Target, a KTSC domain-containing protein from Pluralibacter: MEIYANKKGTSGVKAYEIEQDSITVYFKNSSVYLYNASHPGSAVVAEMQKLARRGEGLNDYINQHVKADCFVLKR

Starting binder, a nanobody (VHH): QVQLVESGGGLVQAGGSLRLSCAASGSLGRIYIMGWYRQAPGKQRELVAAITSEGKIRYADSVKGRFTLSRDNAKNTVYLQMNSLKPEDTAVYYCNVWSLRDYWGQGTQVTVSS

Here is the predicted structure of the unmutated complex.
Amino acid sequence: MEIYANKKGTSGVKAYEIEQDSITVYFKNSSVYLYNASHPGSAVVAEMQKLARRGEGLNDYINQHVKADCFVLKR
Amino acid sequence: QVQLVESGGGLVQAGGSLRLSCAASGSLGRIYIMGWYRQAPGKQRELVAAITSEGKIRYADSVKGRFTLSRDNAKNTVYLQMNSLKPEDTAVYYCNVWSLRDYWGQGTQVTVSS
Repeated sequence: MEIYANKKGTSGVKAYEIEQDSITVYFKNSSVYLYNASHPGSAVVAEMQKLARRGEGLNDYINQHVKADCFVLKR
Repeated sequence: QVQLVESGGGLVQAGGSLRLSCAASGSLGRIYIMGWYRQAPGKQRELVAAITSEGKIRYADSVKGRFTLSRDNAKNTVYLQMNSLKPEDTAVYYCNVWSLRDYWGQGTQVTVSS
């Protein structure tokens, strides 16, 4: 599990976990979502992984381009 | 259900060192993050350094090479060794534990005079 830098200080993302073709996103409020090649697809997952490692823009990208196209692991 | 006890803040001259300590009481579960955030007046709270339950550490770019985070698993305690302190490091430092929800310490003032 990797710590999200949250460089702007305003994101609800706390942490993430990257695998070859997926990302799991941990939110500060206990929500956990899985994004993979099935939902939302490998190209979107690759962009999410890049933003997660950078530590900014991940939540905005999800809200604008991914929305609910994921698997809910914890609500 | 998690309580945090912070110590180690204070006043120090630029170039000096301080060591912060945070002990967590209660159950942390299998997945957690422990570490330190800081907030200077008029600024948002920012990550300083944190460690995952797996032992992975992240530092803010502004403190890399000067600050060292360490953990004593037996005591559920993290330490922040702050070396080569600058006036820009002046802030309230908050211990943070996240275990699917956030827990925060009361904060300790660190003041670095020029």

Residues are numbered sequentially along each chain, without an antibody numbering scheme. The site combined the target's N-terminal residues, M1 to A5, with strand residues including K14, Y26 and S30. The binder's CDR1 and CDR2 covered the N-terminus, while its Y37, N96 and D102 made polar contacts with target K14. All structures and binding changes described here were computed from modelled interfaces, not measured.

## Round 1

Four binder mutations were combined: I to V at position 31, Y to S at 32, T to F at 52 and R to K at 101. I31 had packed against target M1, and T52 against M1 and I3; Y32 grazed M1 and R101 grazed K28. Predicted affinity was far lower, and no reliable pose emerged. Phenylalanine may have crowded the N-terminus, although no mutation was isolated.

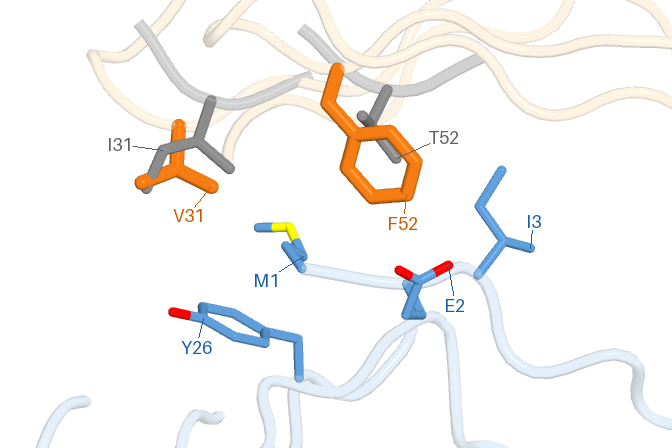
T to F at 52 and I to V at 31 near target M1, E2, I3 and Y26, with old side chains gray, new ones orange and target residues blue. Only one of the repeated predictions is pictured each time, with dashes for its possible hydrogen bonds; the text goes by what most predictions agree on, which may be fewer bonds.

## Round 2

The mutations were R to L at position 58 and L to D at 100. R58 had hydrogen-bonded to the backbones of target I3 and R53 and packed against I3 and A5. L100 had touched S30 and K74, sharing a backbone hydrogen bond with S30. The pair was predicted to be tolerated but was not kept. L58 preserved the packing and D100 barely reached the target, suggesting that the lost hydrogen bonds were dispensable.

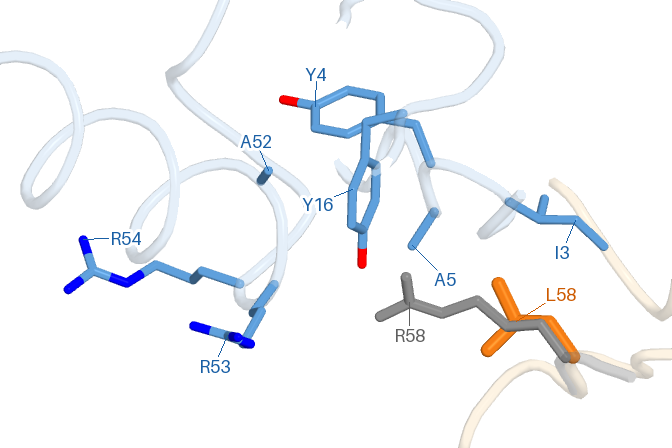
R to L at 58 near target I3, A5 and R53.

## Round 3

A to G at position 50 removed a CDR2 methyl group from a residue that brushed target I3. The modelled interface improved, and this became the parent sequence. G50 brushed I3 just as lightly, so the contacts did not explain the gain.

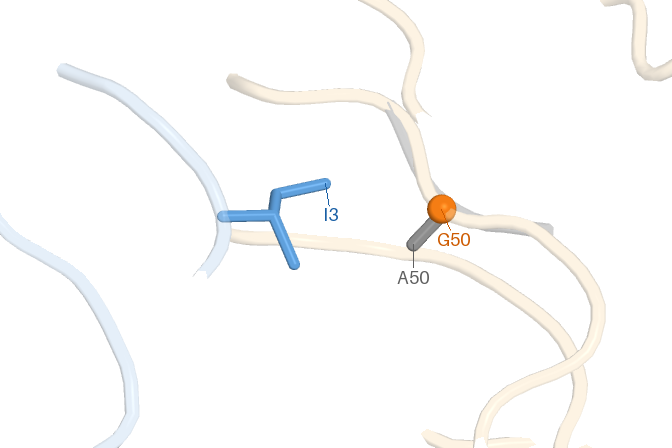
A to G at 50 beside target I3.

## Round 4

I to G at position 33 accompanied E to S at 54. I33 had packed against target M1, I3 and K14, while E54 touched M1 and hydrogen-bonded to its backbone. The pair was predicted to be severely damaging, and the binder could not be placed reliably. Removing the central isoleucine plausibly left a cavity, though serine may also have contributed.

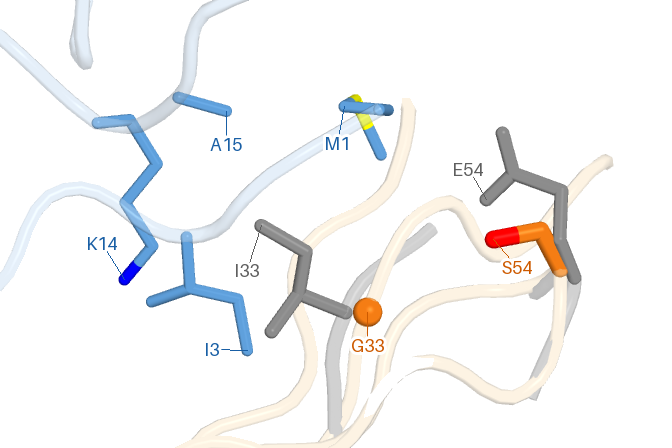
I to G at 33 and E to S at 54, overlaid on the parent's pose, with target M1, I3 and K14.

## Round 5

T to N at position 52 was paired with L to V at 100, replacing residues that had packed against target M1 and I3, and S30 and K74, respectively. The modelled interface deteriorated sharply. N52 hydrogen-bonded to the M1 backbone, but positions 52 and 54 lost their packing, and V100 barely reached the target. One polar bond was probably a poor substitute for covering the hydrophobic N-terminal side chains.

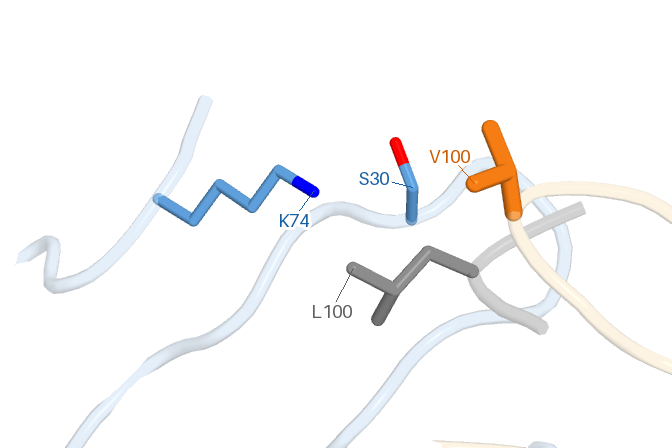
L to V at 100 near target S30 and K74.

## Round 6

N to Q at position 96 lengthened a CDR3 amide that hydrogen-bonded to target K14. Predicted affinity was lower. Q96 kept that bond, leaving no evident cause in the contacts.

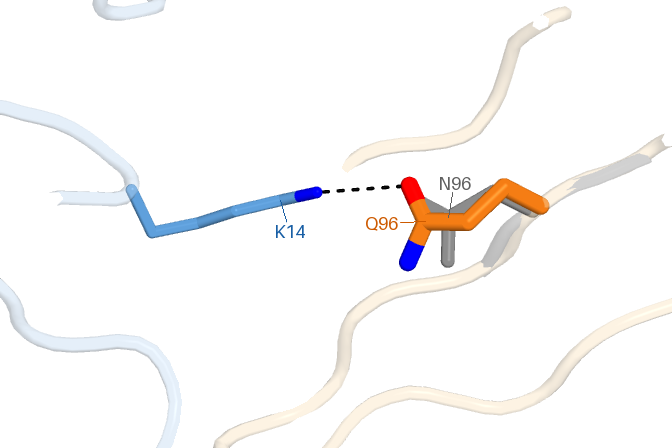
N to Q at 96 beside target K14.

## Round 7

E to I at position 54 replaced the acid that packed against target M1 and bonded to its backbone. This was predicted to impair binding. I54 hardly touched M1, perhaps because a branched, nonpolar side chain could reproduce neither glutamate's reach nor its hydrogen bond.

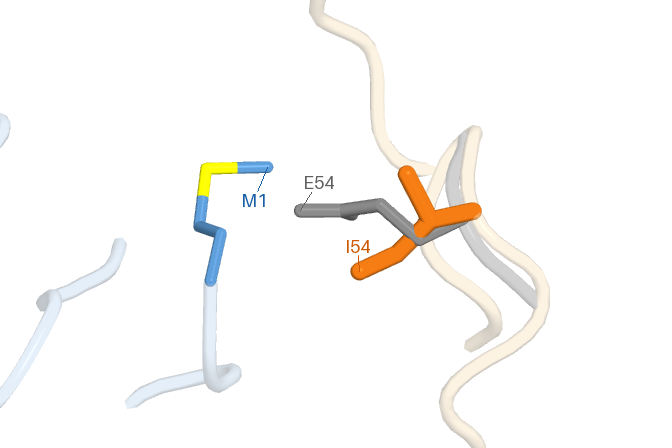
E to I at 54 beside target M1.

## Round 8

R to Y at position 58 came with D to E at 102. R58 had contacted target I3, A5 and R53, and D102 had formed a salt bridge with K14. The pair was predicted to be advantageous and entered the parent sequence.

Y58 packed against I3 and A5, while E102 kept the bridge and also touched K28. Binder Y32 replaced I31 and T52 in packing against M1, and framework Q44 bonded to the target's K8 backbone. A broad ring and a longer acid may each have fitted better, but their effects were not separated.

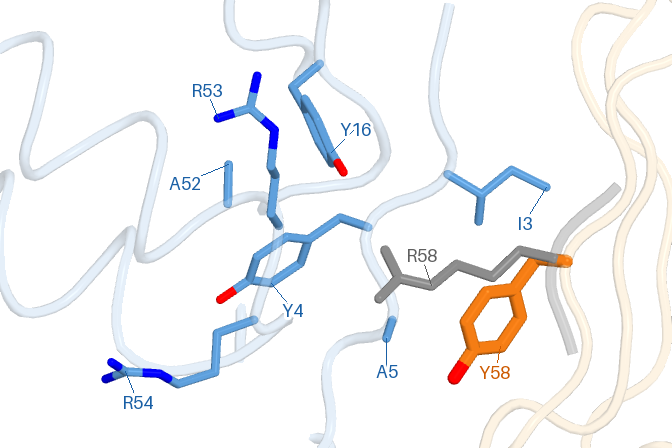
R to Y at 58 near target I3, A5 and R53.

## Round 9

The mutations were Y to W at position 32, I to Y at 51, E to D at 54 and L to Q at 100. Y32 and E54 had contacted target M1, I51 had skimmed I3, and L100 had bonded to S30. The modelled interface deteriorated. Q100 exchanged S30 for a hydrogen bond to K74, while the other three largely kept their contacts, so the cause remained unclear.

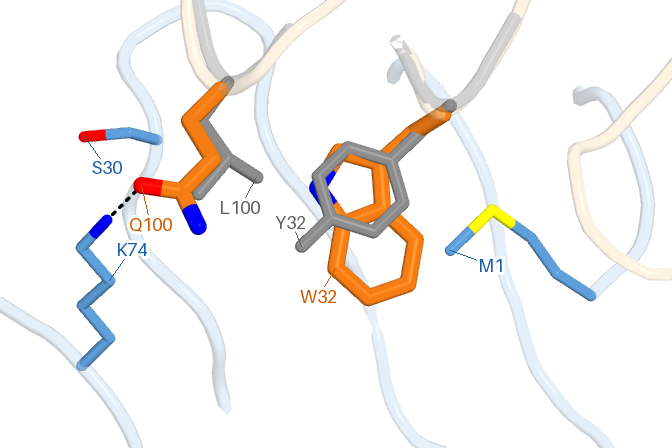
L to Q at 100 and Y to W at 32 with target M1, S30 and K74.

## Round 10

Y to N at position 58 was combined with E to D at 102. Y58 had covered target I3 and A5, and E102 had engaged K14 and K28. Predicted affinity was lower. N58 lost A5 and D102 lost K28, suggesting that the smaller side chains covered too little surface.

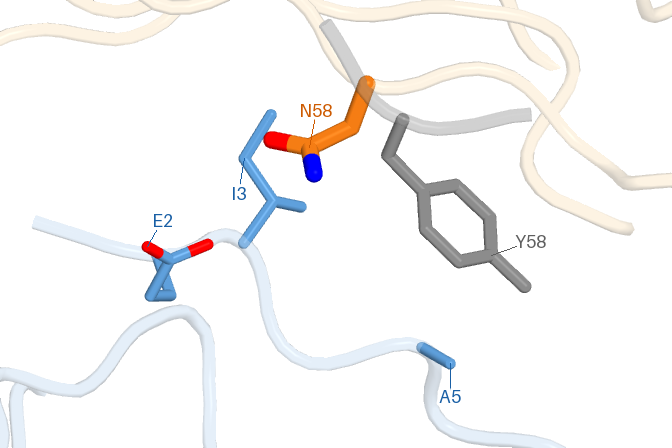
Y to N at 58 near target E2, I3 and A5.

## Round 11

This round introduced R to S at position 30, S to Y at 99, L to D at 100 and E to D at 102. Binder R30 and S99 had lacked stable contacts; L100 had held target S30, and E102 had engaged K14 and K28. Predicted binding was essentially unchanged, and the parent sequence stayed. D102 still bridged to K14, while binder W98 shifted its packing from M1 to K28. Aspartate's acceptability here hinted that N58 had caused the previous decline.

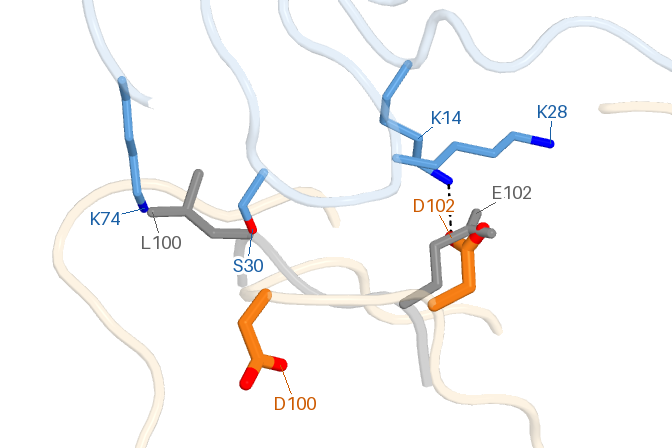
L to D at 100 and E to D at 102 with target K14, K28, S30 and K74.

## Round 12

T to I at position 52 and N to L at 96 replaced residues that had packed against target I3 and hydrogen-bonded to K14, respectively. The pair was predicted to impair binding severely, with no dependable pose. Leucine could not accept lysine's hydrogen bond, and isoleucine may have been too bulky.

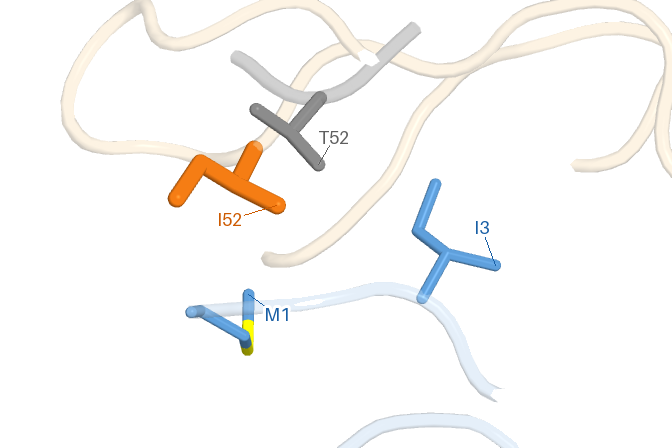
T to I at 52 near target M1 and I3.

## Round 13

L to D at position 100 was tested alone, replacing the leucine that packed against target S30 and shared a backbone bond with it. The mutation was predicted to be neutral and was not retained. D100 kept a backbone hydrogen bond to S30, and binder E102 gained a salt bridge with K28. Leucine's packing thus appeared replaceable.

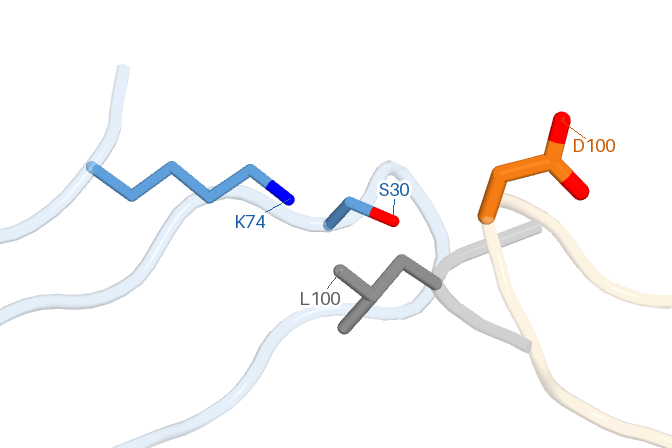
L to D at 100 near target S30 and K74.

## Round 14

G to L at position 50 joined E to Y at 54. G50 had barely touched target I3, while E54 had bonded to M1 and lain near the like-charged E17. Predicted affinity was much lower, and the pose became uncertain. Either larger side chain could have obstructed the target's N-terminus.

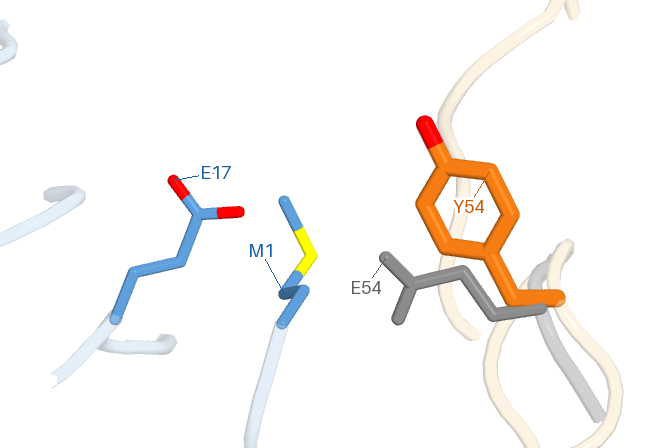
E to Y at 54, overlaid on the parent's pose, with target M1 and E17.

## Round 15

E to Y at position 102 replaced the acid that bridged to target K14 and packed against K28. The mutation was predicted to be highly damaging, and no trustworthy pose remained. Since both glutamate and aspartate had supported the bridge, lost negative charge was a likely cause, possibly compounded by the ring's bulk.

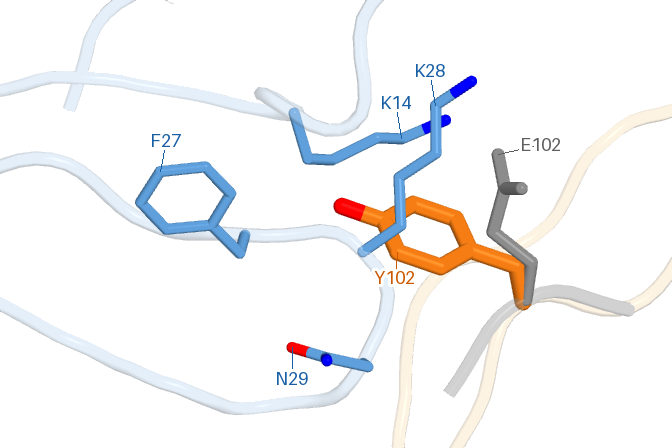
E to Y at 102, overlaid on the parent's pose, with target K14, F27, K28 and N29.

## Round 16

Y to I at position 32 was paired with N to W at 96. Y32 had rested against target M1, and N96 had hydrogen-bonded to K14. The modelled interface deteriorated greatly, leaving no well-defined pose. As with leucine earlier, losing the amide beside K14 was a plausible but unisolated cause.

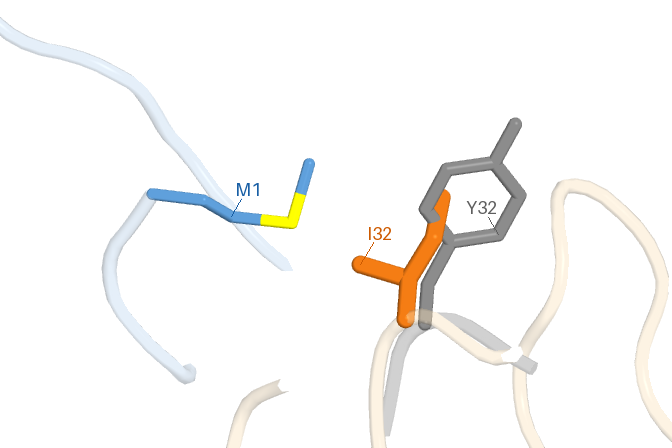
Y to I at 32 beside target M1.

## Round 17

I to M at position 33 altered the residue packed against target M1, I3 and K14. Predicted affinity was far lower. M33 kept those contacts and added A15, as did binder W98, while Q44 lost its bond to K8. The longer, flexible side chain may have disturbed the binder's seating despite touching more of the target.

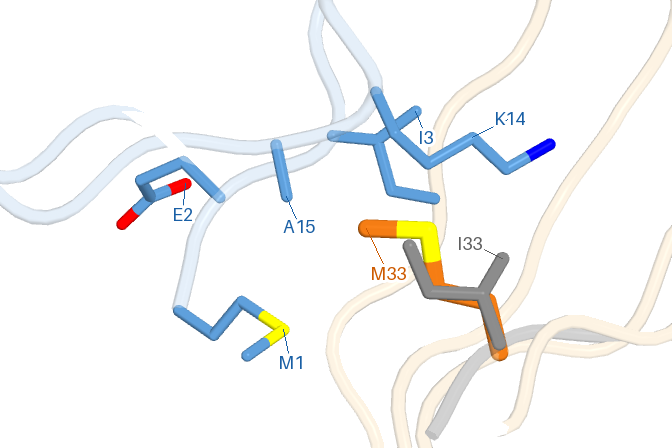
I to M at 33 among target M1, I3, K14 and A15.

## Round 18

The mutations were I to K at position 31, Y to W at 32, N to Q at 96 and L to D at 100. I31 had lacked a stable contact, Y32 had packed against target M1, and N96 and L100 had hydrogen-bonded to K14 and S30, respectively. The combination was predicted to improve binding and became the parent sequence.

K31 packed against M1 and formed a salt bridge with target E17. W32 only grazed M1, while Q96 and D100 maintained hydrogen bonds to K14 and S30. The new charge pair was a plausible source of the gain, since Q96 alone had been unfavorable and D100 neutral, but K31 was never tested separately.

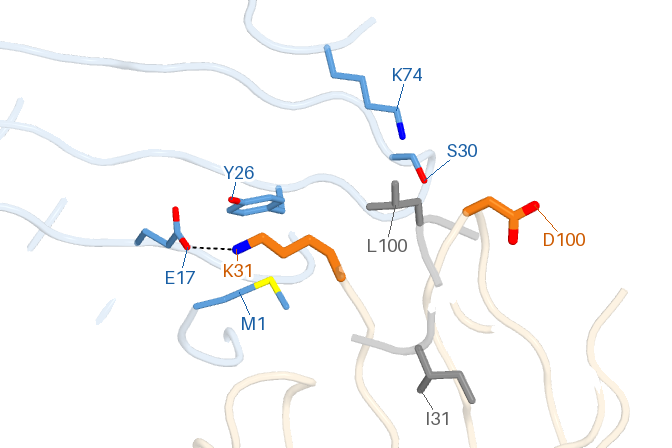
L to D at 100 and I to K at 31 with target M1, E17, Y26, S30 and K74.

## The resulting design and the target's preferences

The best design carried the mutations of rounds 3, 8 and 18: QVQLVESGGGLVQAGGSLRLSCAASGSLGRKWIMGWYRQAPGKQRELVAGITSEGKIYYADSVKGRFTLSRDNAKNTVYLQMNSLKPEDTAVYYCQVWSDREYWGQGTQVTVSS

Its interface was modelled with confidence, and its predicted binding was far better than that of the starting nanobody.

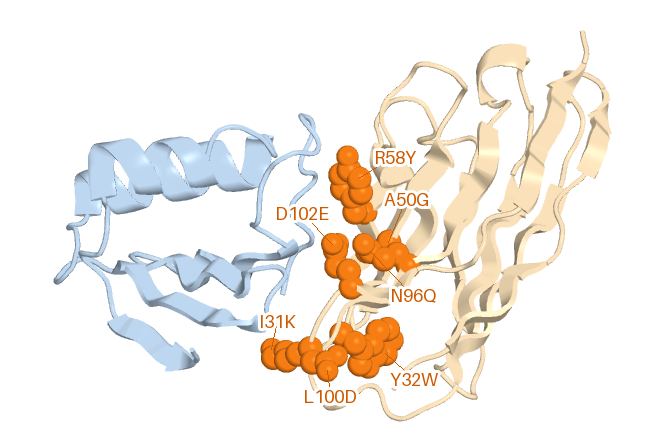
The final complex, with the target pale blue, the binder pale orange and side chains differing from the start as orange spheres.

The predictions favored close, shape-specific packing over target M1, I3 and A5: isoleucine at binder position 33, threonine at 52, glutamate at 54 and a sizeable side chain such as tyrosine at 58, with glycine at 50. Around target K14 they favored an acid at 102 and an amide at 96, alongside the unvaried Y37 and W98. Complementary charges completed the interface, with binder K31, K56 and E102 meeting target E17, E2 and K28, respectively. Position 100 accepted leucine or aspartate, whose backbones could both bond to target S30.

The predictions argued against replacing I33, putting isoleucine at 54 or removing the acid at 102. On the weaker evidence of combined mutations, they also disfavored larger side chains at 50 and 52 and hydrophobic ones at 96.